The target was a J domain-containing protein from Euteleostomi: MVDYYEVLGVQRYASPEDIKKAYRKVALKWHPDKNLENKEEAERKFKEVAEAYEVLSNDEKRDIYDQYGSQIHRSGLGGRGKRGI

The starting binder was an antibody Fv: VH: EVQLLESGGGVVQPGGSLRLSCAASGFLVSEAAMNWVRQAPGRGLEWVSAINGVGNRKYYADSVKGRFTISRDNSKNTLYLQMNSLRAEDTAVYYCAKDELIFVNDLYFYIIAYWGQGTLVTVSS VL: DIVMTQSPLSLPVTPGEPASISCRSSQSLVDSDGNNRLDWYLQKPGQSPQLLIYLASNRASGVPDRFSGSGSGTDFTLKISRVEAEDVGVYYCMQALTSRYTFGQGTRLEIK

The predicted pose of the binder on its target:
């Protein structure tokens, strides 16, 4: 499972401002316009970076992710409804 | 059966300090997102502070930031509020409250699900 | 901080009649996923607050279905279809959009 902190290249204790700076840097790196030879992978990475930022830039989402993100598959509690689709 | 019991309230002069305690049972404080909410006599509710479930991120209302510190002692299963530089406007009943994680529309949210009975803090000369 | 404004502040109601409480926020409470981060609480006389409604319209466990929440964006409503004596108390809306929660001033519901 992809670690959102690793996706952005920041430590778990990173400040909101550090996360924002890292997002801008990594999003620019993988922007499709800058990766014409590898557009499909760049689009995948760009989406992955956007997802990481969506979670880590929101206080509630980050707090839930930090506590339960690694445990969702273990307990099955948070993922049971999704799995039933 | 989640239970929360606040203590440590009392009368203190302006500029003084108090530490409130919230003894928890039925769950582990080490795994819970928790809040302090206060209510001045005859007034409405005011959220004061929160700590996340991991315990590494803390949030404060502007009215108390820099003066109040939320913390917890996992070995005692207890939440604390250290209140320094107290002012008359800090006079209130202080409630301890526990969040619950809910799953709605494929997303997780915190709600404030459980409340203690409160402890009275009076700041007067 | 997001300012929450309730009306009315005092609401006398005849038993069996409906009641309606308005809550307005100084900015939209819609999060990035489209959810309205507005919760309702009831504080009965001499008691601690209790959760009634979360995410604008979801009843908490054990809350009777005569309570319903509605609204979106900046305007929200709590309705009680038929007020009972046990419903007396102060009703608060609270925004949970930010990590710095804010409550409305409260609406005191009384039986007349």

The site was a largely acidic, helical surface running from the target's Glu54 to Tyr68. VH faced Asp63, Asp66, Gln67 and a hydrophobic patch at Ile64 and Tyr68, VL faced Glu54 and Lys61, and both chains reached Asp59 and Glu60. Binder residues are labelled VH or VL and numbered sequentially along each chain, while unlabelled residues are the target's.

All structures and effects here were computed, not measured. Each mutant was built on and compared with the template, meaning the best design up to that point.

The first mutant had aspartate in place of VH Val54, and its predicted affinity was far lower. This CDR-H2 valine had packed against Asp66 and Gln67, whereas the mutant could not be placed reliably on the target. A carboxylate so near Asp63 and Asp66 was probably repelled.

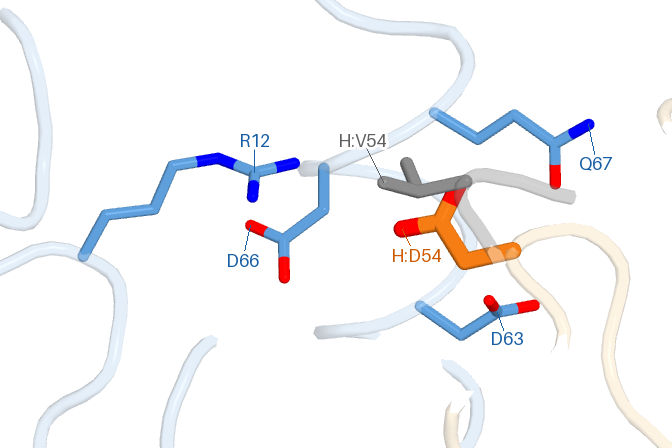
Aspartate in place of VH Val54 near Asp63, Asp66 and Gln67, with the old side chain gray, the new one orange and the target's residues blue. Only one of the repeated predictions is pictured each time, with dashes for its possible hydrogen bonds; the discussion ignores those that don't recur across predictions.

Alanine in place of VH Gly53, together with methionine in place of VL Arg37, was computed to be highly unfavorable. The glycine had only grazed Gln67, while the arginine had formed a salt bridge with Glu60 that uncharged methionine cannot make. No dependable binding mode emerged, and either edit could have been responsible.

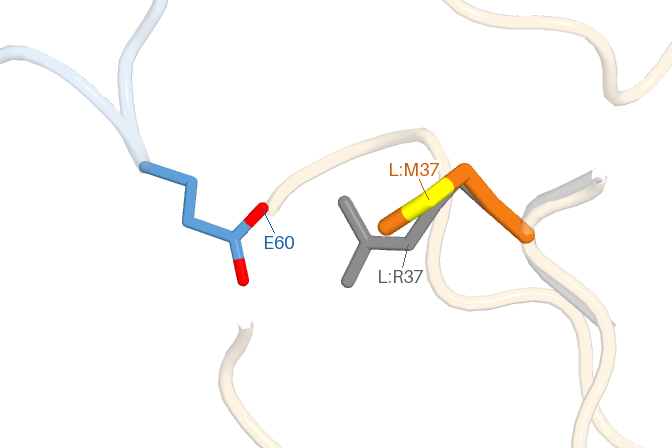
Methionine in place of VL Arg37, overlaid on the template's pose beside Glu60.

Aspartate in place of VL Ser32, in CDR-L1, was predicted to be tolerated, with little net change. The serine's hydrogen bonds to Glu54 and Lys61 disappeared, and the aspartate found no lasting partner. New contacts elsewhere may have compensated: VH Asp106 formed a salt bridge with Lys82, and VH Tyr108 reached Ile72 and the backbone of His73, although VH Phe103 let go of Lys82. The template was kept.

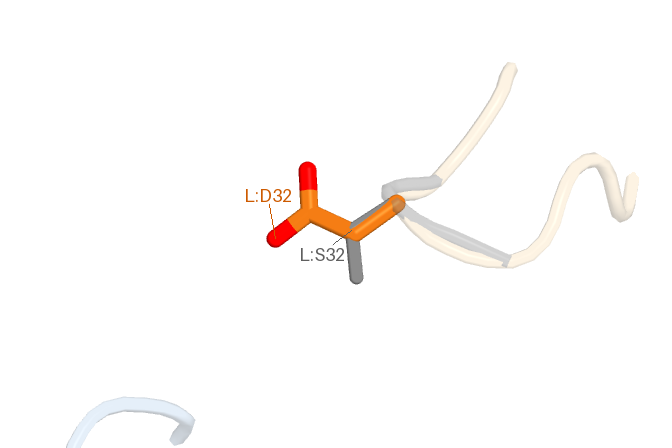
Aspartate in place of VL Ser32, with the old binder overlaid on the new pose.

A mutant with aspartate in place of VH Asn52 and glutamate in place of VL Arg37 was expected to be a much weaker binder. The asparagine had hydrogen-bonded to Asp63 and the arginine had paired with Glu60. Each edit set a negative charge opposite another, which may explain why the model found no convincing complex, though their shares could not be separated.

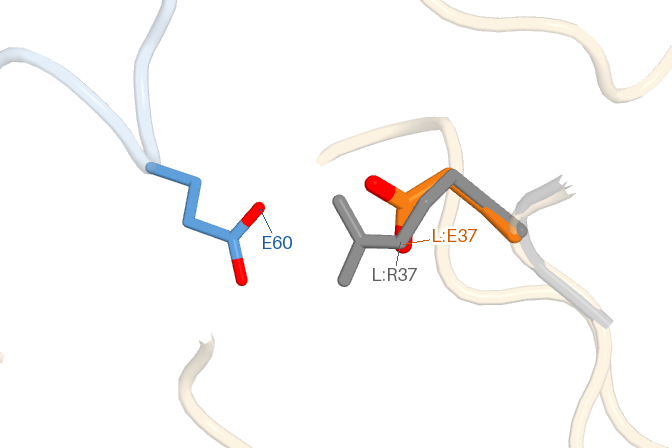
Glutamate in place of VL Arg37, overlaid on the template's pose beside Glu60.

Asparagine in place of VL Arg37, this time as a lone edit, was far inferior by the score. The binding mode again became uncertain. Asparagine is polar but short and neutral, so the result suggested that Glu60 needed arginine's charge and reach, in line with both earlier mutants at this position.

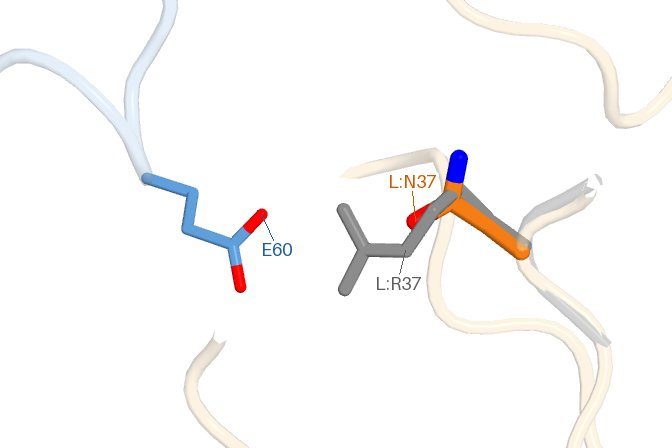
Asparagine in place of VL Arg37, overlaid on the template's pose beside Glu60.

With leucine in place of VH Phe109, predicted affinity was lower. The phenylalanine had only brushed Glu60 and Ile64, so its contacts did not explain why the mutant lacked a well-defined position on the target. The ring may have helped hold CDR-H3 in shape.

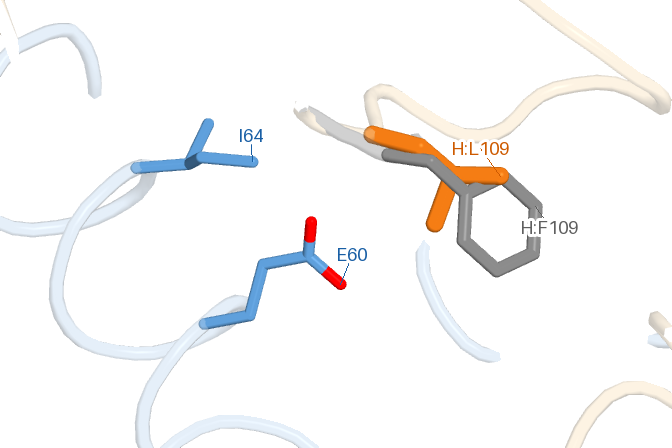
Leucine in place of VH Phe109, near Glu60 and Ile64.

Phenylalanine in place of VH Tyr59, paired with tryptophan in place of VH Phe109, was predicted to be severely damaging. The tyrosine had packed against Asp59 and Asp63 and hydrogen-bonded to the latter. Losing its hydroxyl, adding bulk within CDR-H3, or both could have left the complex as poorly defined as it was.

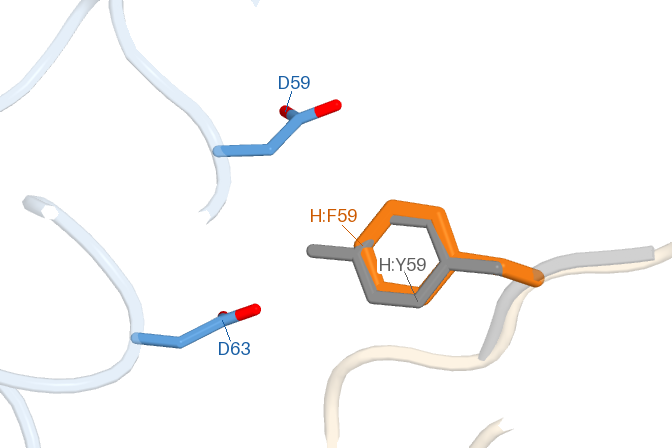
Phenylalanine in place of VH Tyr59, overlaid on the template's pose beside Asp59 and Asp63.

Isoleucine in place of VH Leu101 was computed to be strongly unfavorable. This CDR-H3 leucine had rested on Ile64 and Tyr68, and the mutant gave no trustworthy arrangement. The two side chains match in size and hydrophobicity, but isoleucine branches closer to the backbone, so shape probably mattered at this patch.

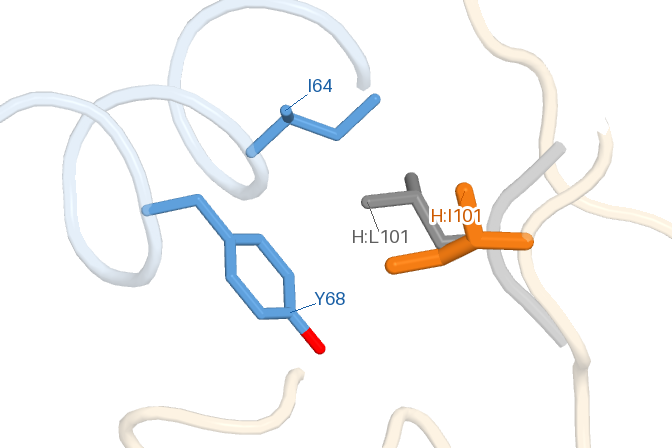
Isoleucine in place of VH Leu101, overlaid on the template's pose beside Ile64 and Tyr68.

Histidine in place of VL Asp33 gave what was expected to be a weaker binder. The aspartate had formed a salt bridge with Lys61, despite lying near the like-charged Glu54. The mutant docked differently, with its histidine packing on Val26 and hydrogen-bonding to Trp30 and the backbone of Val7. The salt bridge may have helped anchor the original orientation.

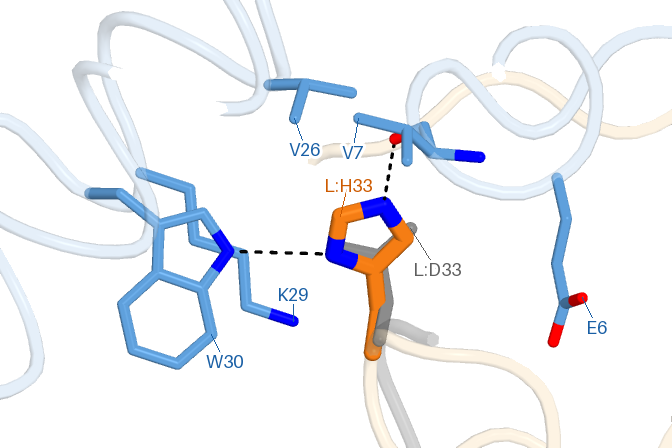
Histidine in place of VL Asp33 near Val7, Val26 and Trp30, with the old binder overlaid on the new pose.

Tyrosine in place of VH Arg57, combined with isoleucine in place of VH Phe109, made predicted affinity much lower. The arginine had formed salt bridges with Asp59 and Asp63 while lying against Arg62, and the mutant had no reliable placement. Lost charge pairing was a plausible cause, but the phenylalanine had already proved sensitive to replacement.

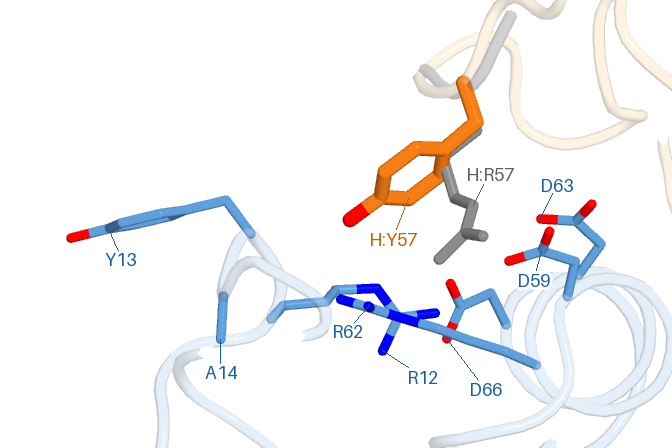
Tyrosine in place of VH Arg57, overlaid on the template's pose near Asp59, Arg62, Asp63 and Asp66.

Asparagine in place of VH Leu107 was predicted to be advantageous, and this mutant became the template. The leucine had made no consistent contact with the target, and the asparagine only skimmed Arg83. So faint a contact hardly explained the gain, though a polar side chain may have suited this part of CDR-H3 better.

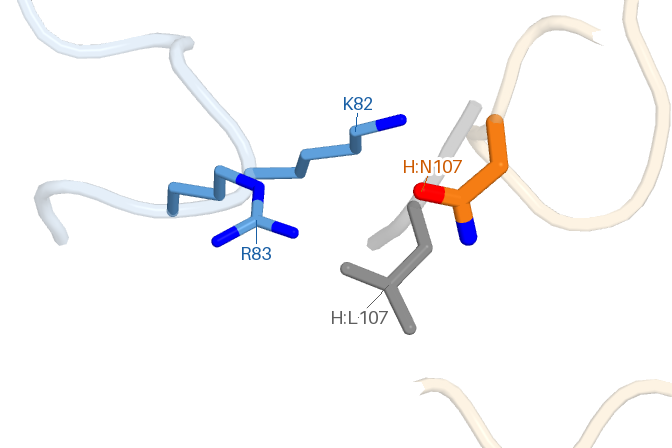
Asparagine in place of VH Leu107, near Lys82 and Arg83.

Leucine in place of VH Val54 was superior by the score and was carried forward as well. Like the valine, it packed against Asp66 and Gln67. Its extra length probably let it cover them more fully, without the charge that aspartate had brought to this position.

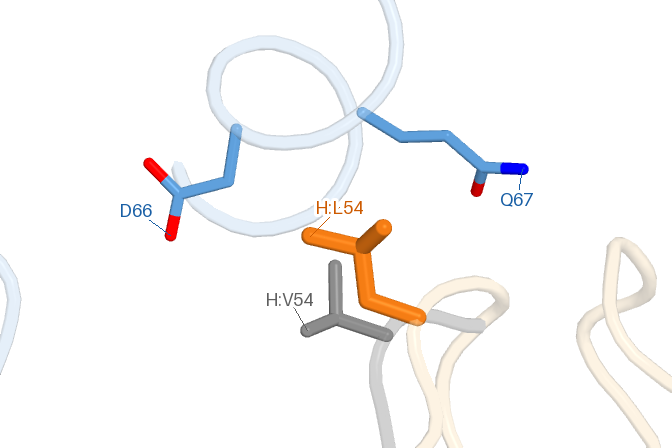
Leucine in place of VH Val54, beside Asp66 and Gln67.

Methionine in place of VH Ile112 left predicted affinity about the same. Neither side chain engaged the target steadily, and new packing between VH Tyr108 and Gly81 brought no evident benefit. The edit was not retained.

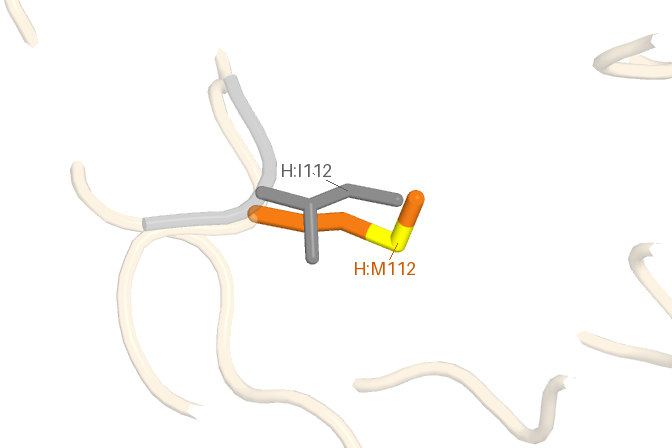
Methionine in place of VH Ile112.

Leucine in place of VH Gly53 was predicted to be very damaging. The glycine had lain just within reach of Gln67, and the mutant could not be docked with confidence. A side chain here may have crowded the helix or strained CDR-H2, which would also fit the earlier mutant containing alanine.

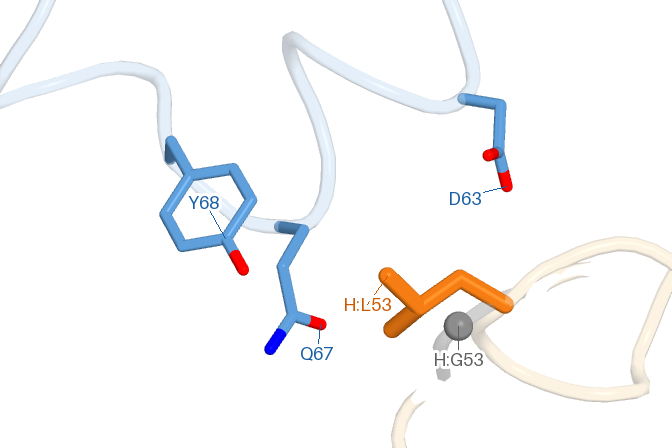
Leucine in place of VH Gly53, near Asp63, Gln67 and Tyr68.

The mutant with serine in place of VH Arg57 was expected to be a far weaker binder. In the current template, the arginine formed salt bridges with Asp63 and Asp66, whereas the serine scarcely reached Asp63. This lone edit suggested that a long, positive side chain was worth having despite the nearby Arg62.

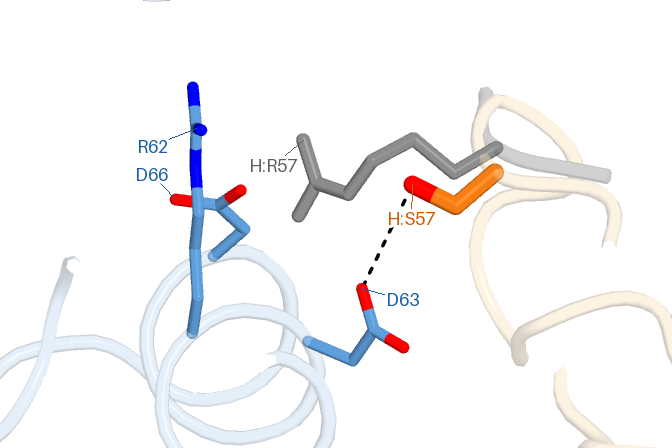
Serine in place of VH Arg57, near Arg62, Asp63 and Asp66.

Glutamine in place of VH Glu31, along with leucine in place of VH Tyr110, was computed to be favorable, and both edits entered the template. The pose shifted, yet the partners stayed the same. VH Gln31 kept a backbone hydrogen bond to Gln67, and VH Leu110 kept one to Glu60 while still packing on Glu60 and Ile64. Shedding a negative charge near an acidic surface could have helped, as could a smaller hydrophobic side chain, but neither edit was tested alone.

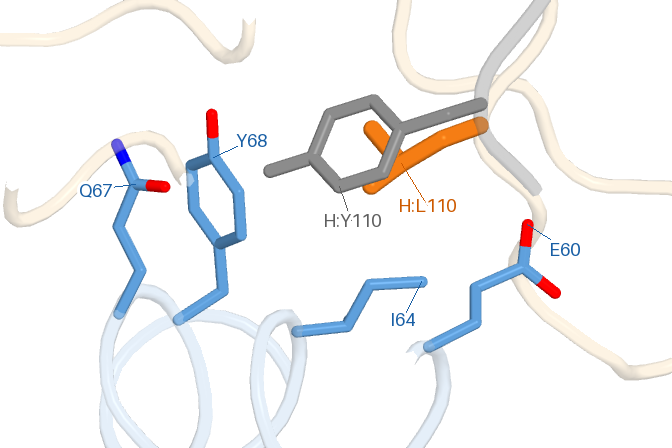
Leucine in place of VH Tyr110, near Glu60, Ile64, Gln67 and Tyr68.

Isoleucine in place of VH Val29 was predicted to be neutral. This CDR-H1 position made no persistent contact with either side chain, so the extra carbon apparently had little to act on. The template stayed as it was.

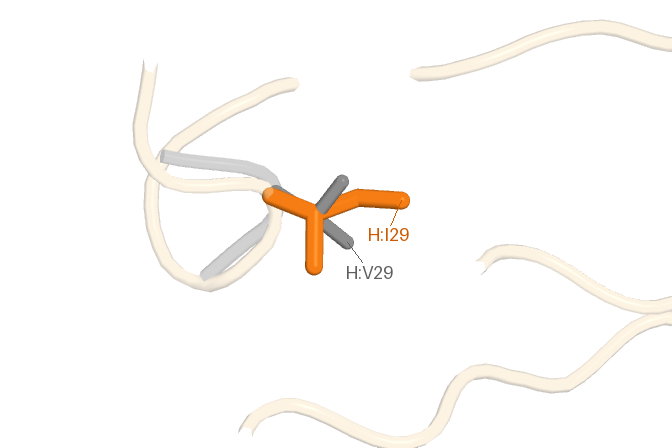
Isoleucine in place of VH Val29.

Isoleucine in place of VH Phe103, together with tryptophan in place of VL Ser99, was inferior by the score. The pose moved, and the isoleucine packed on Gly81 where the phenylalanine had lightly touched Gly79. In CDR-L3, the serine's hydrogen bond and packing with Asp59 dwindled to a glancing contact. That loss may have outweighed the new packing, although the two effects were not separated.

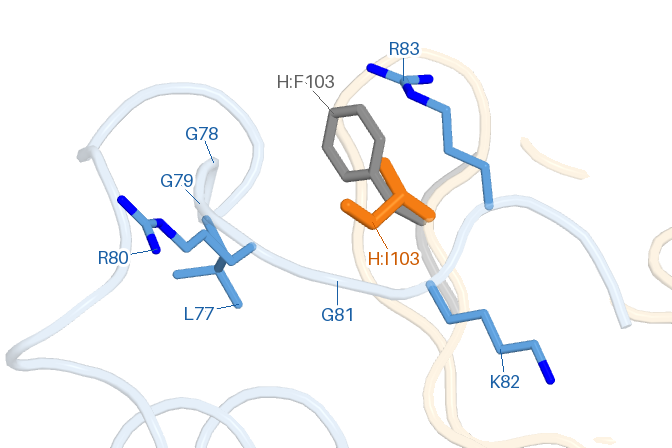
Isoleucine in place of VH Phe103, beside the target's residues from Leu77 to Arg83, including Gly79 and Gly81.

The best design therefore carried four edits, all in VH: glutamine in place of Glu31, leucine in place of Val54, asparagine in place of Leu107 and leucine in place of Tyr110. It was far superior to the starting binder by the score, although its modelled interface was only moderately confident.

Its sequence was: VH: EVQLLESGGGVVQPGGSLRLSCAASGFLVSQAAMNWVRQAPGRGLEWVSAINGLGNRKYYADSVKGRFTISRDNSKNTLYLQMNSLRAEDTAVYYCAKDELIFVNDNYFLIIAYWGQGTLVTVSS VL: DIVMTQSPLSLPVTPGEPASISCRSSQSLVDSDGNNRLDWYLQKPGQSPQLLIYLASNRASGVPDRFSGSGSGTDFTLKISRVEAEDVGVYYCMQALTSRYTFGQGTRLEIK

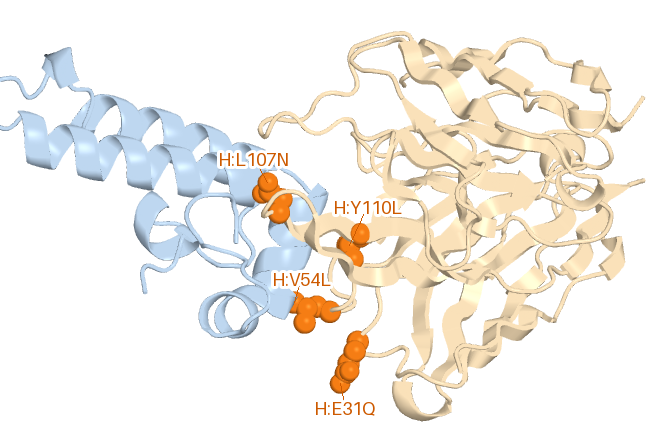
The whole final complex, with the target pale blue, the binder pale orange and the side chains that differ from the start as orange spheres.

For this target, the predictions favored long, positive side chains facing the acidic helix, with VL Arg37 at Glu60 and VH Arg57 at Asp63 and Asp66, plus an acidic VL Asp33 opposite Lys61. VH Asn52 and VH Tyr59 supplied hydrogen bonds to Asp63, and VL Ser99 one to Asp59, though none was tested alone. Leucine suited the packing positions: VH 101 on Ile64 and Tyr68, VH 54 on Asp66 and Gln67, and, as part of a paired edit, VH 110 on Glu60 and Ile64.

The predictions also favored keeping VH Gly53 and VH Phe109 despite their sparse contacts, and preferred asparagine to leucine at VH 107. They argued against adding negative charge opposite Asp63 and Asp66, giving up either arginine, or assuming that isoleucine could stand in for leucine on the hydrophobic patch.